Engineer: The binder covers a surface made of helices and an adjoining loop on the target, an ATP-binding protein from Streptomycetaceae.

The target sequence is MTVEPAGGPPGTGEELLLRRRFAGVDIPRLRVLVESCAALSGLPEARRGDFVVAMDAVAGNVVQHAGGAGLLVLARTAEELRCRVTDRGPGFTEDVIPDLAPGLNGACRGRGLWLTRLITDRLAVTRGPDGTTVTFAMTLR

The starting design, a 66-residue minibinder, is MEEILRLARKLNRLLTALYYVAPGSPEAREIHRKIDRVWDQIILAYNRMKEDEFLFREYGIPPRRR

Predicted complex (target, then binder):
């Protein structure tokens, strides 16, 4: 699945909220920006927290395991808030997300993606010419 | 699942606290240790949940009450 531009033709309904290149130093500010966008989108406080934890896990995974920098795109439709994180690292698929919980020391690459899948409403991993994109989403209704 | 969501919210509070401390400081290192412990708690809670689901599915044993 490729990332669709926000503000596309009138029939798409996807609105861009945030587009930001990031490295590890940027993640604390990115958490604040994403929470603000989630609040403006109408997510209740508990769901905003879950969304921000998911964003941190996915972006942190990029910093630790996929080249240190990435692109975050936050977009919204009438039905869901979507976050896409793209990196140019060596690539991975949903296969790295464990079906069972990771080991207790928690160092594996899939820990963040595993939790994201558990606490959000949708998770997908796609590969494309720009690298690997993780998309996660929460329903707005 | 309720316990996992509670722990995820604790994780969010700890991640937010890192925003207000200097990277590499003793305060940051303590918050990172707390984050690691919360991750362990999440994984243990998940394993308990999956065990409860297995026991109910296979044997009809209801989950333990808190």
């Amino acid at each position: 699945m490729t990332v669709e531009p926000a503000g596309g033709p009138p029939g798409t309904g996807e609105e861009l909220l945030l587009r930001r290149r990031f490295a590890g130093v940027d993640i604390p500010r990115l958490r604040v920006l994403v929470e603000s966008c989630a609040a403006l989108s109408g997510l209740p406080e508990a769901r905003r927290g879950d969304f921000v934890v998911a964003m941190d896990a996915v972006a942190g995974n990029v910093v630790q395991h996929a080249g240190g920098a990435g692109l975050l795109v936050l977009a919204r439709t009438a039905e869901e808030l979507r976050c896409r994180v793209t990196d140019r690292g060596p690539g991975f698929t949903e296969d790295v997300i464990p079906d069972l919980a990771p080991g207790l020391n928690g160092a594996c690459r899939g820990r963040g993606l595993w939790l994201t899948r558990l606490i959000t409403d949708r998770l997908a991993v796609t590969r494309g010419p720009d690298g690997t994109t993780v998309t996660f989403a929460m329903t707005l209704r | 699942m309720e316990e996992i969501l509670r722990l995820a919210r604790k994780l969010n509070r700890l991640l937010t606290a890192l925003y207000y401390v200097a990277p590499g400081s003793p305060e940051a290192r303590e918050i990172h240790r707390k984050i690691d412990r919360v991750w362990d708690q999440i994984i243990l809670a998940y394993n308990r949940m999956k065990e409860d689901e297995f026991l109910f599915r296979e044997y009809g044993i209801p989950p333990r009450r808190r």

How does it sit there?

Analyst: Its first helix runs past the target's D50, V53 and R31, while its second lies against R111, W114, L115 and the loop around P102. All structures and outcomes here are computed, and none is confirmed by experiment.

Engineer: The first trial changes the binder's first helix: A to Q at position 8 and R to K at position 9. What happens?

Analyst: Predicted binding is sharply reduced. The binder's A8 only grazes the target's D50, V53 and I119, while its R9 forms a salt bridge with D50. Glutamine may crowd that space, or lysine may bridge less well, but the variant has no reliable pose to check.

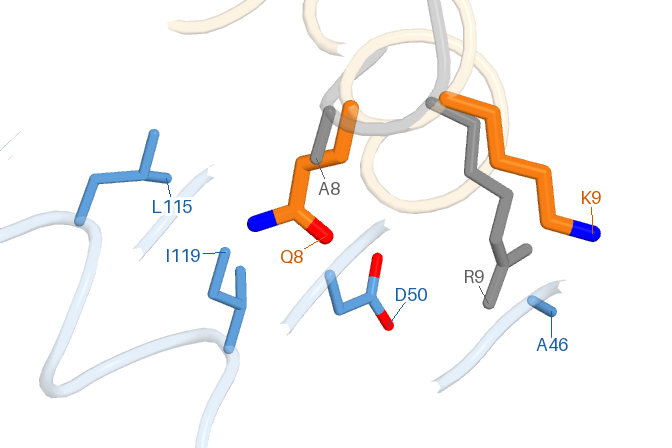
A to Q at position 8 and R to K at position 9, overlaid on the earlier pose near target D50 and I119, with old side chains gray, new ones orange and target residues blue. In every panel, a dashed line is a polar contact in that particular model; the discussion ignores those that don't recur across predictions.

Engineer: What about N to S at position 12, in the same helix?

Analyst: Predicted binding is essentially unchanged, so the starting design remains the incumbent. Asparagine rests on the target's V53, and the smaller serine on G49. The binder's L11 picks up V53 and its Y46 hydrogen-bonds to the target's D99 backbone, perhaps compensating.

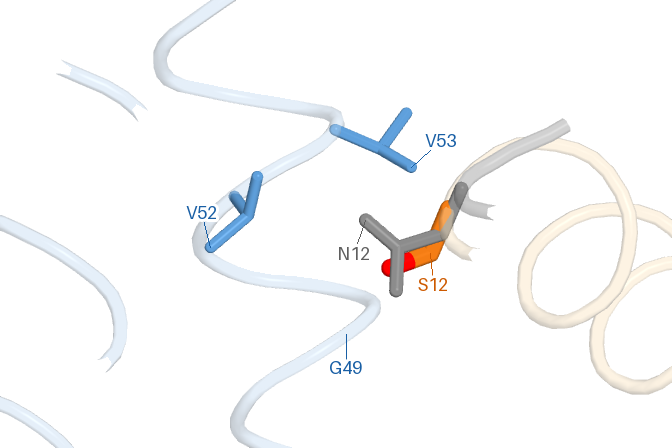
N to S at position 12, beside target G49 and V53.

Engineer: And R to T at position 9, Y to I at 19 and I to Y at 43?

Analyst: That ranks worse, with no dependable pose. Threonine cannot keep the salt bridge to target D50, isoleucine replaces the ring lying on target P28, and tyrosine adds bulk beside target P102, L104 and W114. Any of these could be responsible.

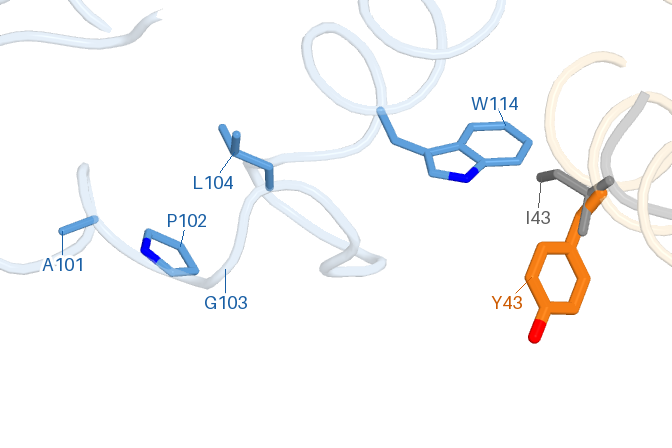
I to Y at position 43, near target P102, L104 and W114.

Engineer: How does W to Y at position 39, in the second helix, fare?

Analyst: It comes out far ahead in the prediction and becomes the incumbent. Both rings lie against the target's R111 and L115, and the binder's D40 gains a hydrogen bond to the target's N105 backbone. The smaller ring probably fits more comfortably, letting its neighbors settle against the loop.

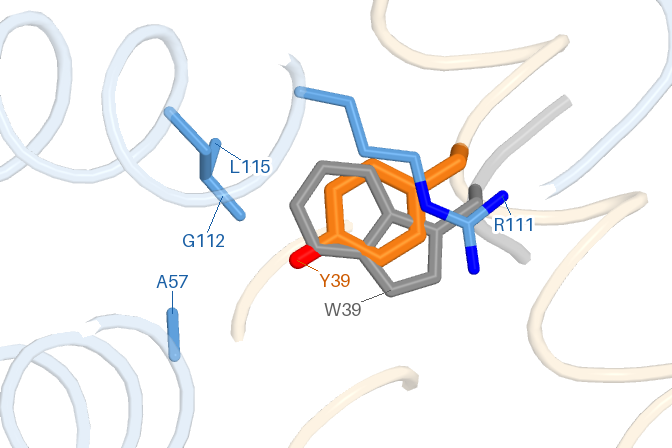
W to Y at position 39, beside target R111 and L115.

Engineer: From there, Y to K at position 19, in the first helix?

Analyst: Predicted binding is reduced. In the incumbent, tyrosine covers the target's P28 and R31 and hydrogen-bonds to D56, whereas lysine merely brushes V32. The binder's N12 and T16 also lose hydrogen bonds to R31, although its L15 backbone gains one. The ring may help hold that arginine in place.

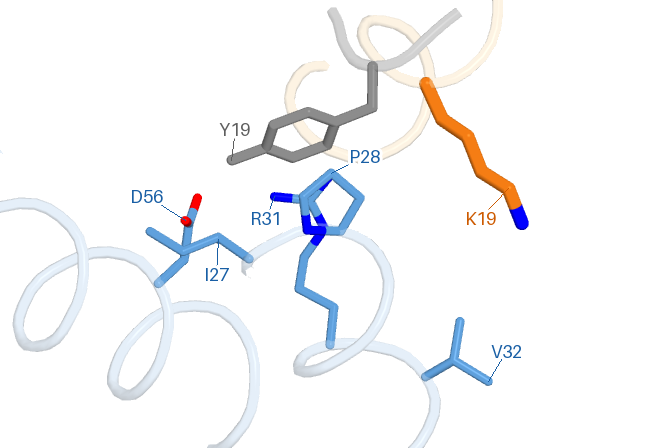
Y to K at position 19, near target P28, R31, V32 and D56.

Engineer: What do A to V at position 8 and K to R at 34 do?

Analyst: The pair ranks better, and both are carried forward. Valine nestles against the target's V53 and I119, which alanine hardly reaches, though the binder's L5 lets go of I119. Position 34, in the second helix, makes no lasting contact either way. Better hydrophobic filling is a plausible reason, but neither mutation is tried alone.

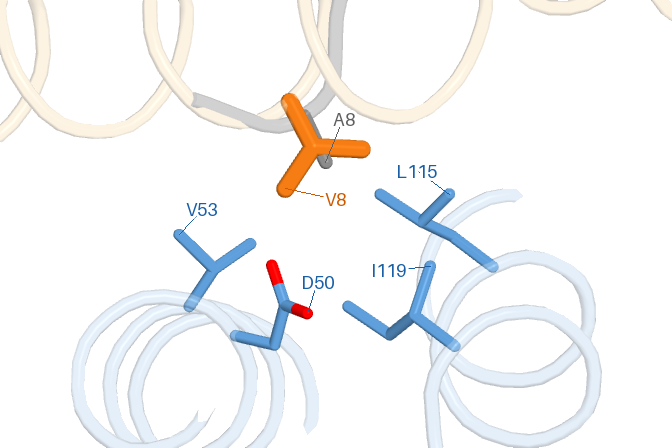
A to V at position 8, near target V53 and I119.

Engineer: Now M to I at position 1, L to P at 11 and N to A at 12?

Analyst: These fall far behind in the prediction, and no trustworthy pose emerges. Isoleucine replaces the methionine lying on target L118, and alanine cannot make asparagine's hydrogen bond to target R31. L11 has little target contact, but proline there could disrupt the binder's first helix. The effects cannot be separated.

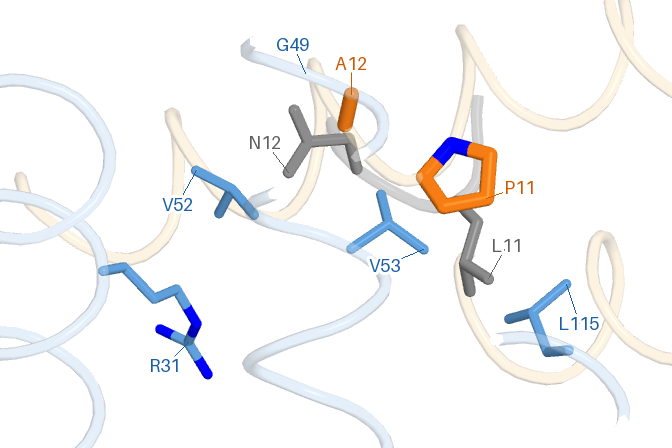
L to P at position 11 and N to A at position 12, near target R31, V53 and L115.

Engineer: What about D to V at position 36, in the second helix?

Analyst: Predicted binding drops steeply. Aspartate forms a salt bridge with the target's R111, while uncharged valine only skims R111 and N105. The binder's I42 also loses contact with target L115. The charge pair seems to help anchor this helix.

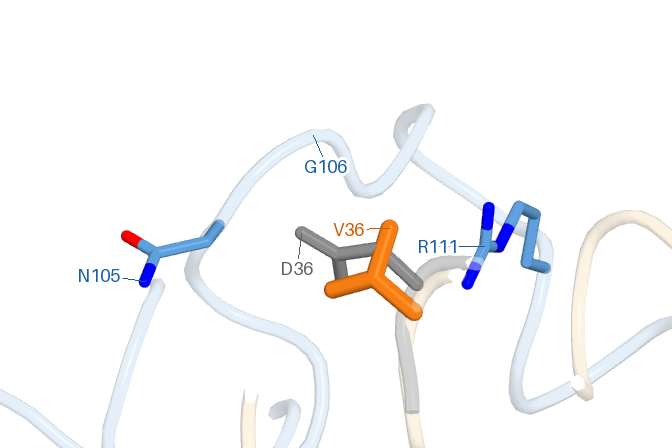
D to V at position 36, near target N105 and R111.

Engineer: And A to P at position 22?

Analyst: It ranks about level with the incumbent and is not kept. Neither residue engages the target, and this position lies in the loop between the binder's helices, where proline is usually easier to accommodate.

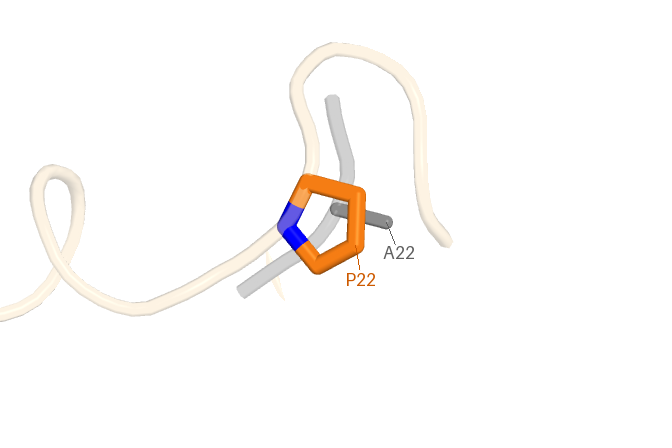
A to P at position 22, with no target residue close enough to draw.

Engineer: How about L to R at position 11, L to V at 15 and D to E at 40?

Analyst: Together they rank far worse. Arginine does reach the target's V53, but the shorter valine largely gives up leucine's contact with D56. Glutamate keeps neither aspartate's contact with target L104 nor its hydrogen bond to the N105 backbone. The binder's I4 also leaves target L118. Side-chain length may matter even when the chemistry is similar.

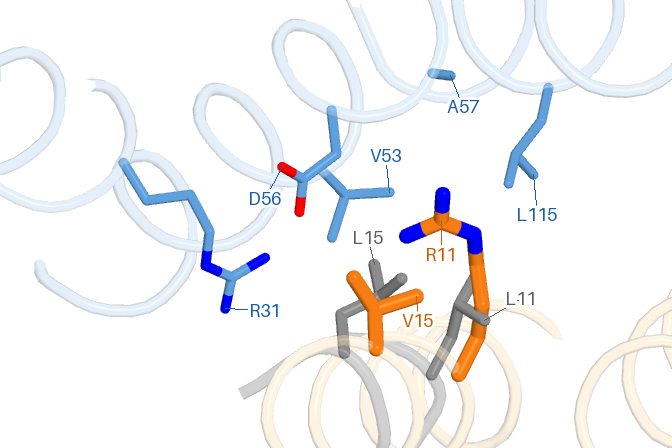
L to R at position 11 and L to V at position 15, near target R31, V53 and D56.

Engineer: Take D to P at position 36, Y to N at 39 and L to Q at 44, all in the second helix.

Analyst: Predicted binding is greatly reduced. Proline loses the salt bridge to target R111 and may distort the helix. Asparagine scarcely reaches R111 and L115, where the ring sits, and glutamine drops leucine's contact with target L104. The first helix gains some packing but loses its hydrogen bonds to target R31, so the disturbance looks widespread.

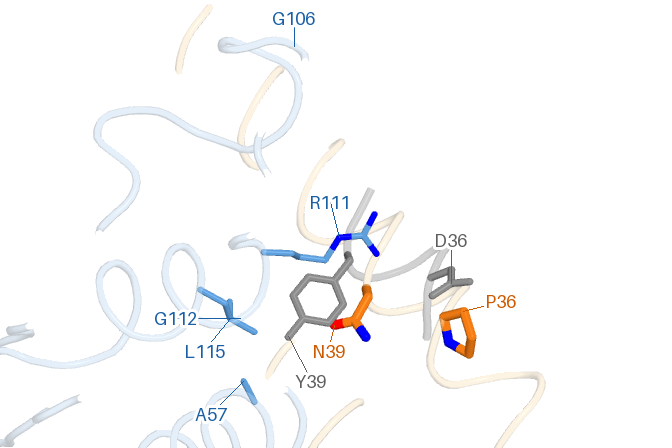
D to P at position 36 and Y to N at position 39, near target R111 and L115.

Engineer: What does R to Y at position 48 do?

Analyst: Predicted binding is effectively unchanged, and the incumbent stays. Neither side chain at this second-helix position holds a contact with the target, which probably explains the tolerance.

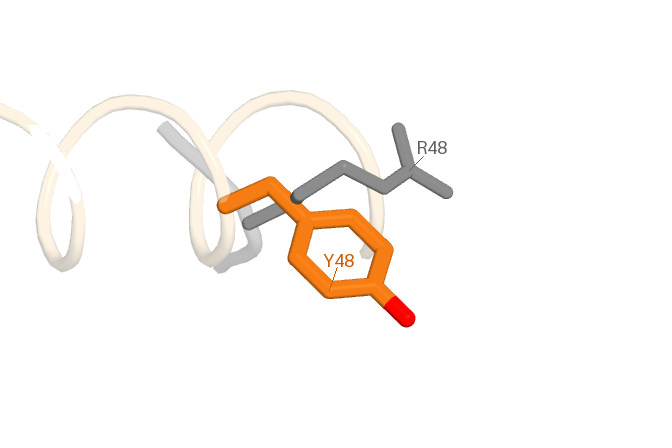
R to Y at position 48, with no target residue within drawing range.

Engineer: And M to R at position 1 with I to K at 42?

Analyst: The variant lands far behind in the prediction, and its placement is uncertain. The binder's M1 rests on target L118, and its I42 on W114 and L115. Both mutations bring positive charge to a hydrophobic surface, which is probably costly, though their shares are unknown.

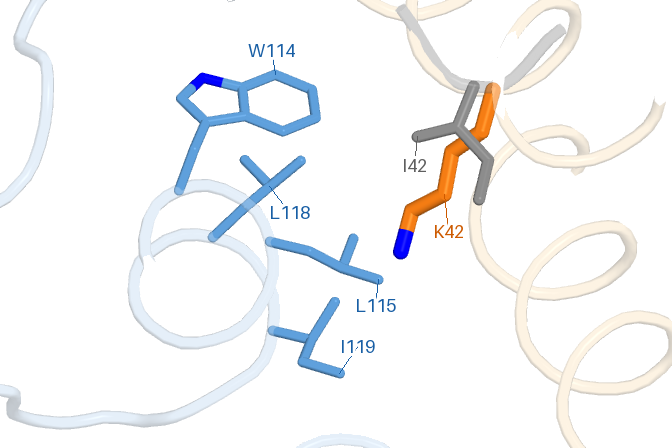
I to K at position 42, overlaid on the earlier pose near target W114 and L115.

Engineer: Next, D to Q at position 36 and I to T at 43?

Analyst: That ranks much worse. Glutamine hydrogen-bonds to the target's R111 but cannot form a salt bridge. Threonine touches target A101 and L104, yet loses isoleucine's contacts with P102 and W114. Losing the charge could hurt, as the valine at 36 suggests, and so could losing hydrophobic surface at 43.

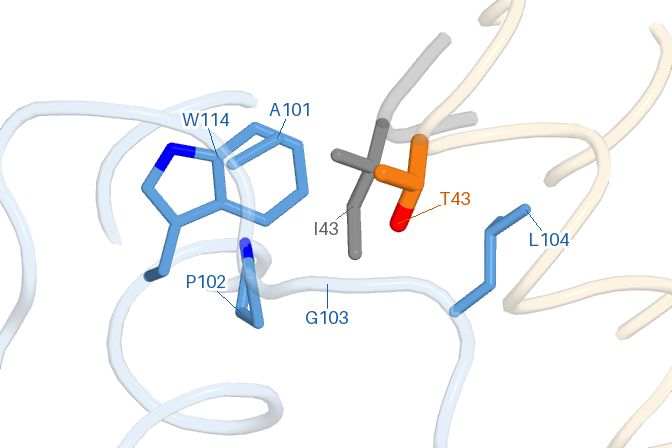
I to T at position 43, near target A101, P102, L104 and W114.

Engineer: What about R to E at position 37?

Analyst: The prediction shows no real difference, so it is not adopted. Although it neighbors the binder's D36, this position has no persistent target contact with either charge.

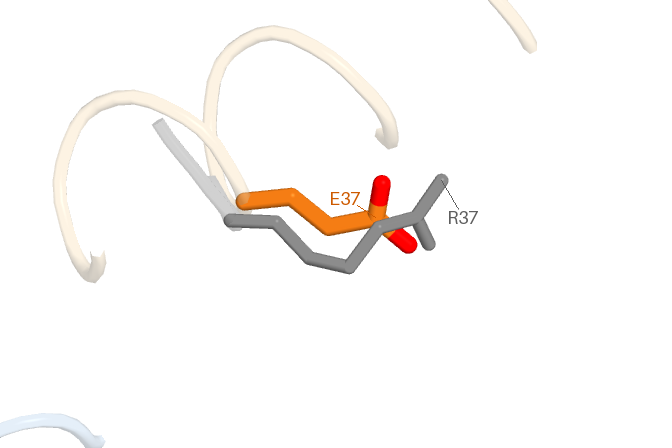
R to E at position 37, with no target residue near enough to show.

Engineer: How do Y to K at position 20, R to Y at 48 and F to Y at 56 fare?

Analyst: Predicted binding is improved, and this becomes the incumbent. None of these binder positions steadily touches the target before or after, and the mutation at 48 is neutral alone. The binder's Y19 gains packing against target I27 and D56, so the effect may be indirect, but the contacts do not reveal which mutation matters.

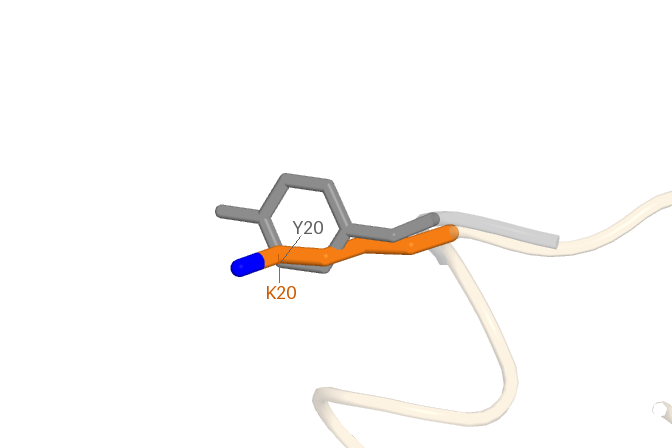
Y to K at position 20, with no target residue close enough to appear.

Engineer: And V to F at position 8, Y to V at 19 and I to V at 43?

Analyst: They come out far behind in the prediction, without a convincing pose. Phenylalanine may be too large for valine's place against target V53 and I119. Valine at 19 lacks the ring and hydroxyl that engage target I27, P28, R31 and D56, and valine at 43 shortens the side chain meeting P102 and W114. No single cause is isolated.

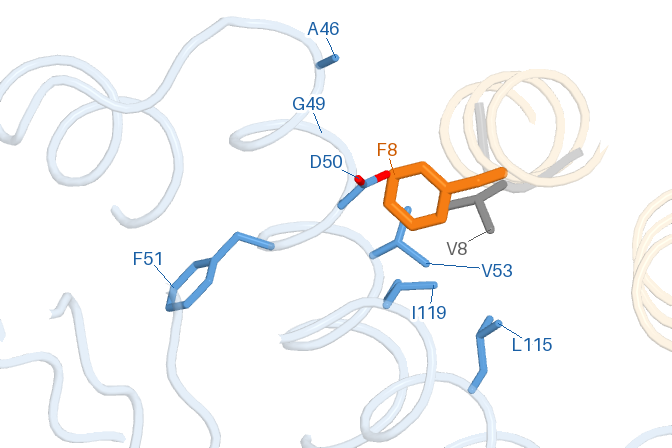
V to F at position 8, overlaid on the earlier pose near target D50, V53 and I119.

Engineer: Which design is best overall?

Analyst: The incumbent carrying V8, K20, R34, Y39, Y48 and Y56. It ranks far better than the start and has a confidently predicted interface.

Its sequence is MEEILRLVRKLNRLLTALYKVAPGSPEAREIHRRIDRVYDQIILAYNYMKEDEFLYREYGIPPRRR

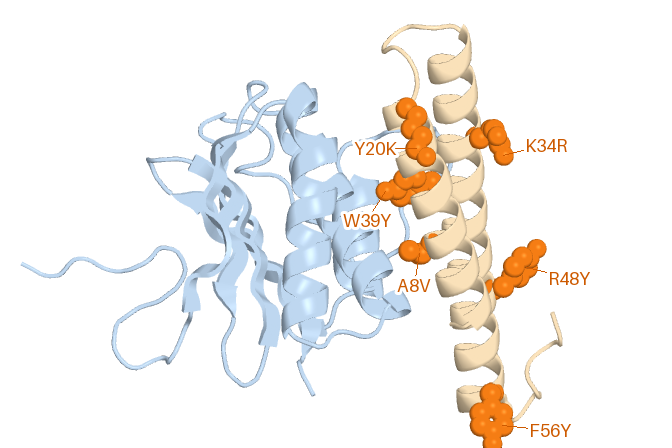
The whole final complex, with the target pale blue, the binder pale orange and side chains that differ from the start as orange spheres.

Engineer: So what does this target want from a binder?

Analyst: The predictions favor hydrophobic side chains of the right size: binder V8 against target V53 and I119, M1 and I4 on L118, and I42, I43 and Y46 around W114. Single mutations give the clearest evidence, favoring tyrosine over tryptophan at 39 against target R111 and L115, aspartate at 36 to pair with R111, and tyrosine at 19 to cover P28 and hydrogen-bond to D56. The binder's N12 and T16 add hydrogen bonds to target R31, though serine at 12 is tolerated in the starting design, and positions 22, 37 and 48 accept change.

The predictions argue against removing the charge at 36 or the ring at 19. More tentatively, since these mutations come in groups, they disfavor large residues at 8, shorter ones at 15 and 43, charges facing the hydrophobic patch, and proline within the helices.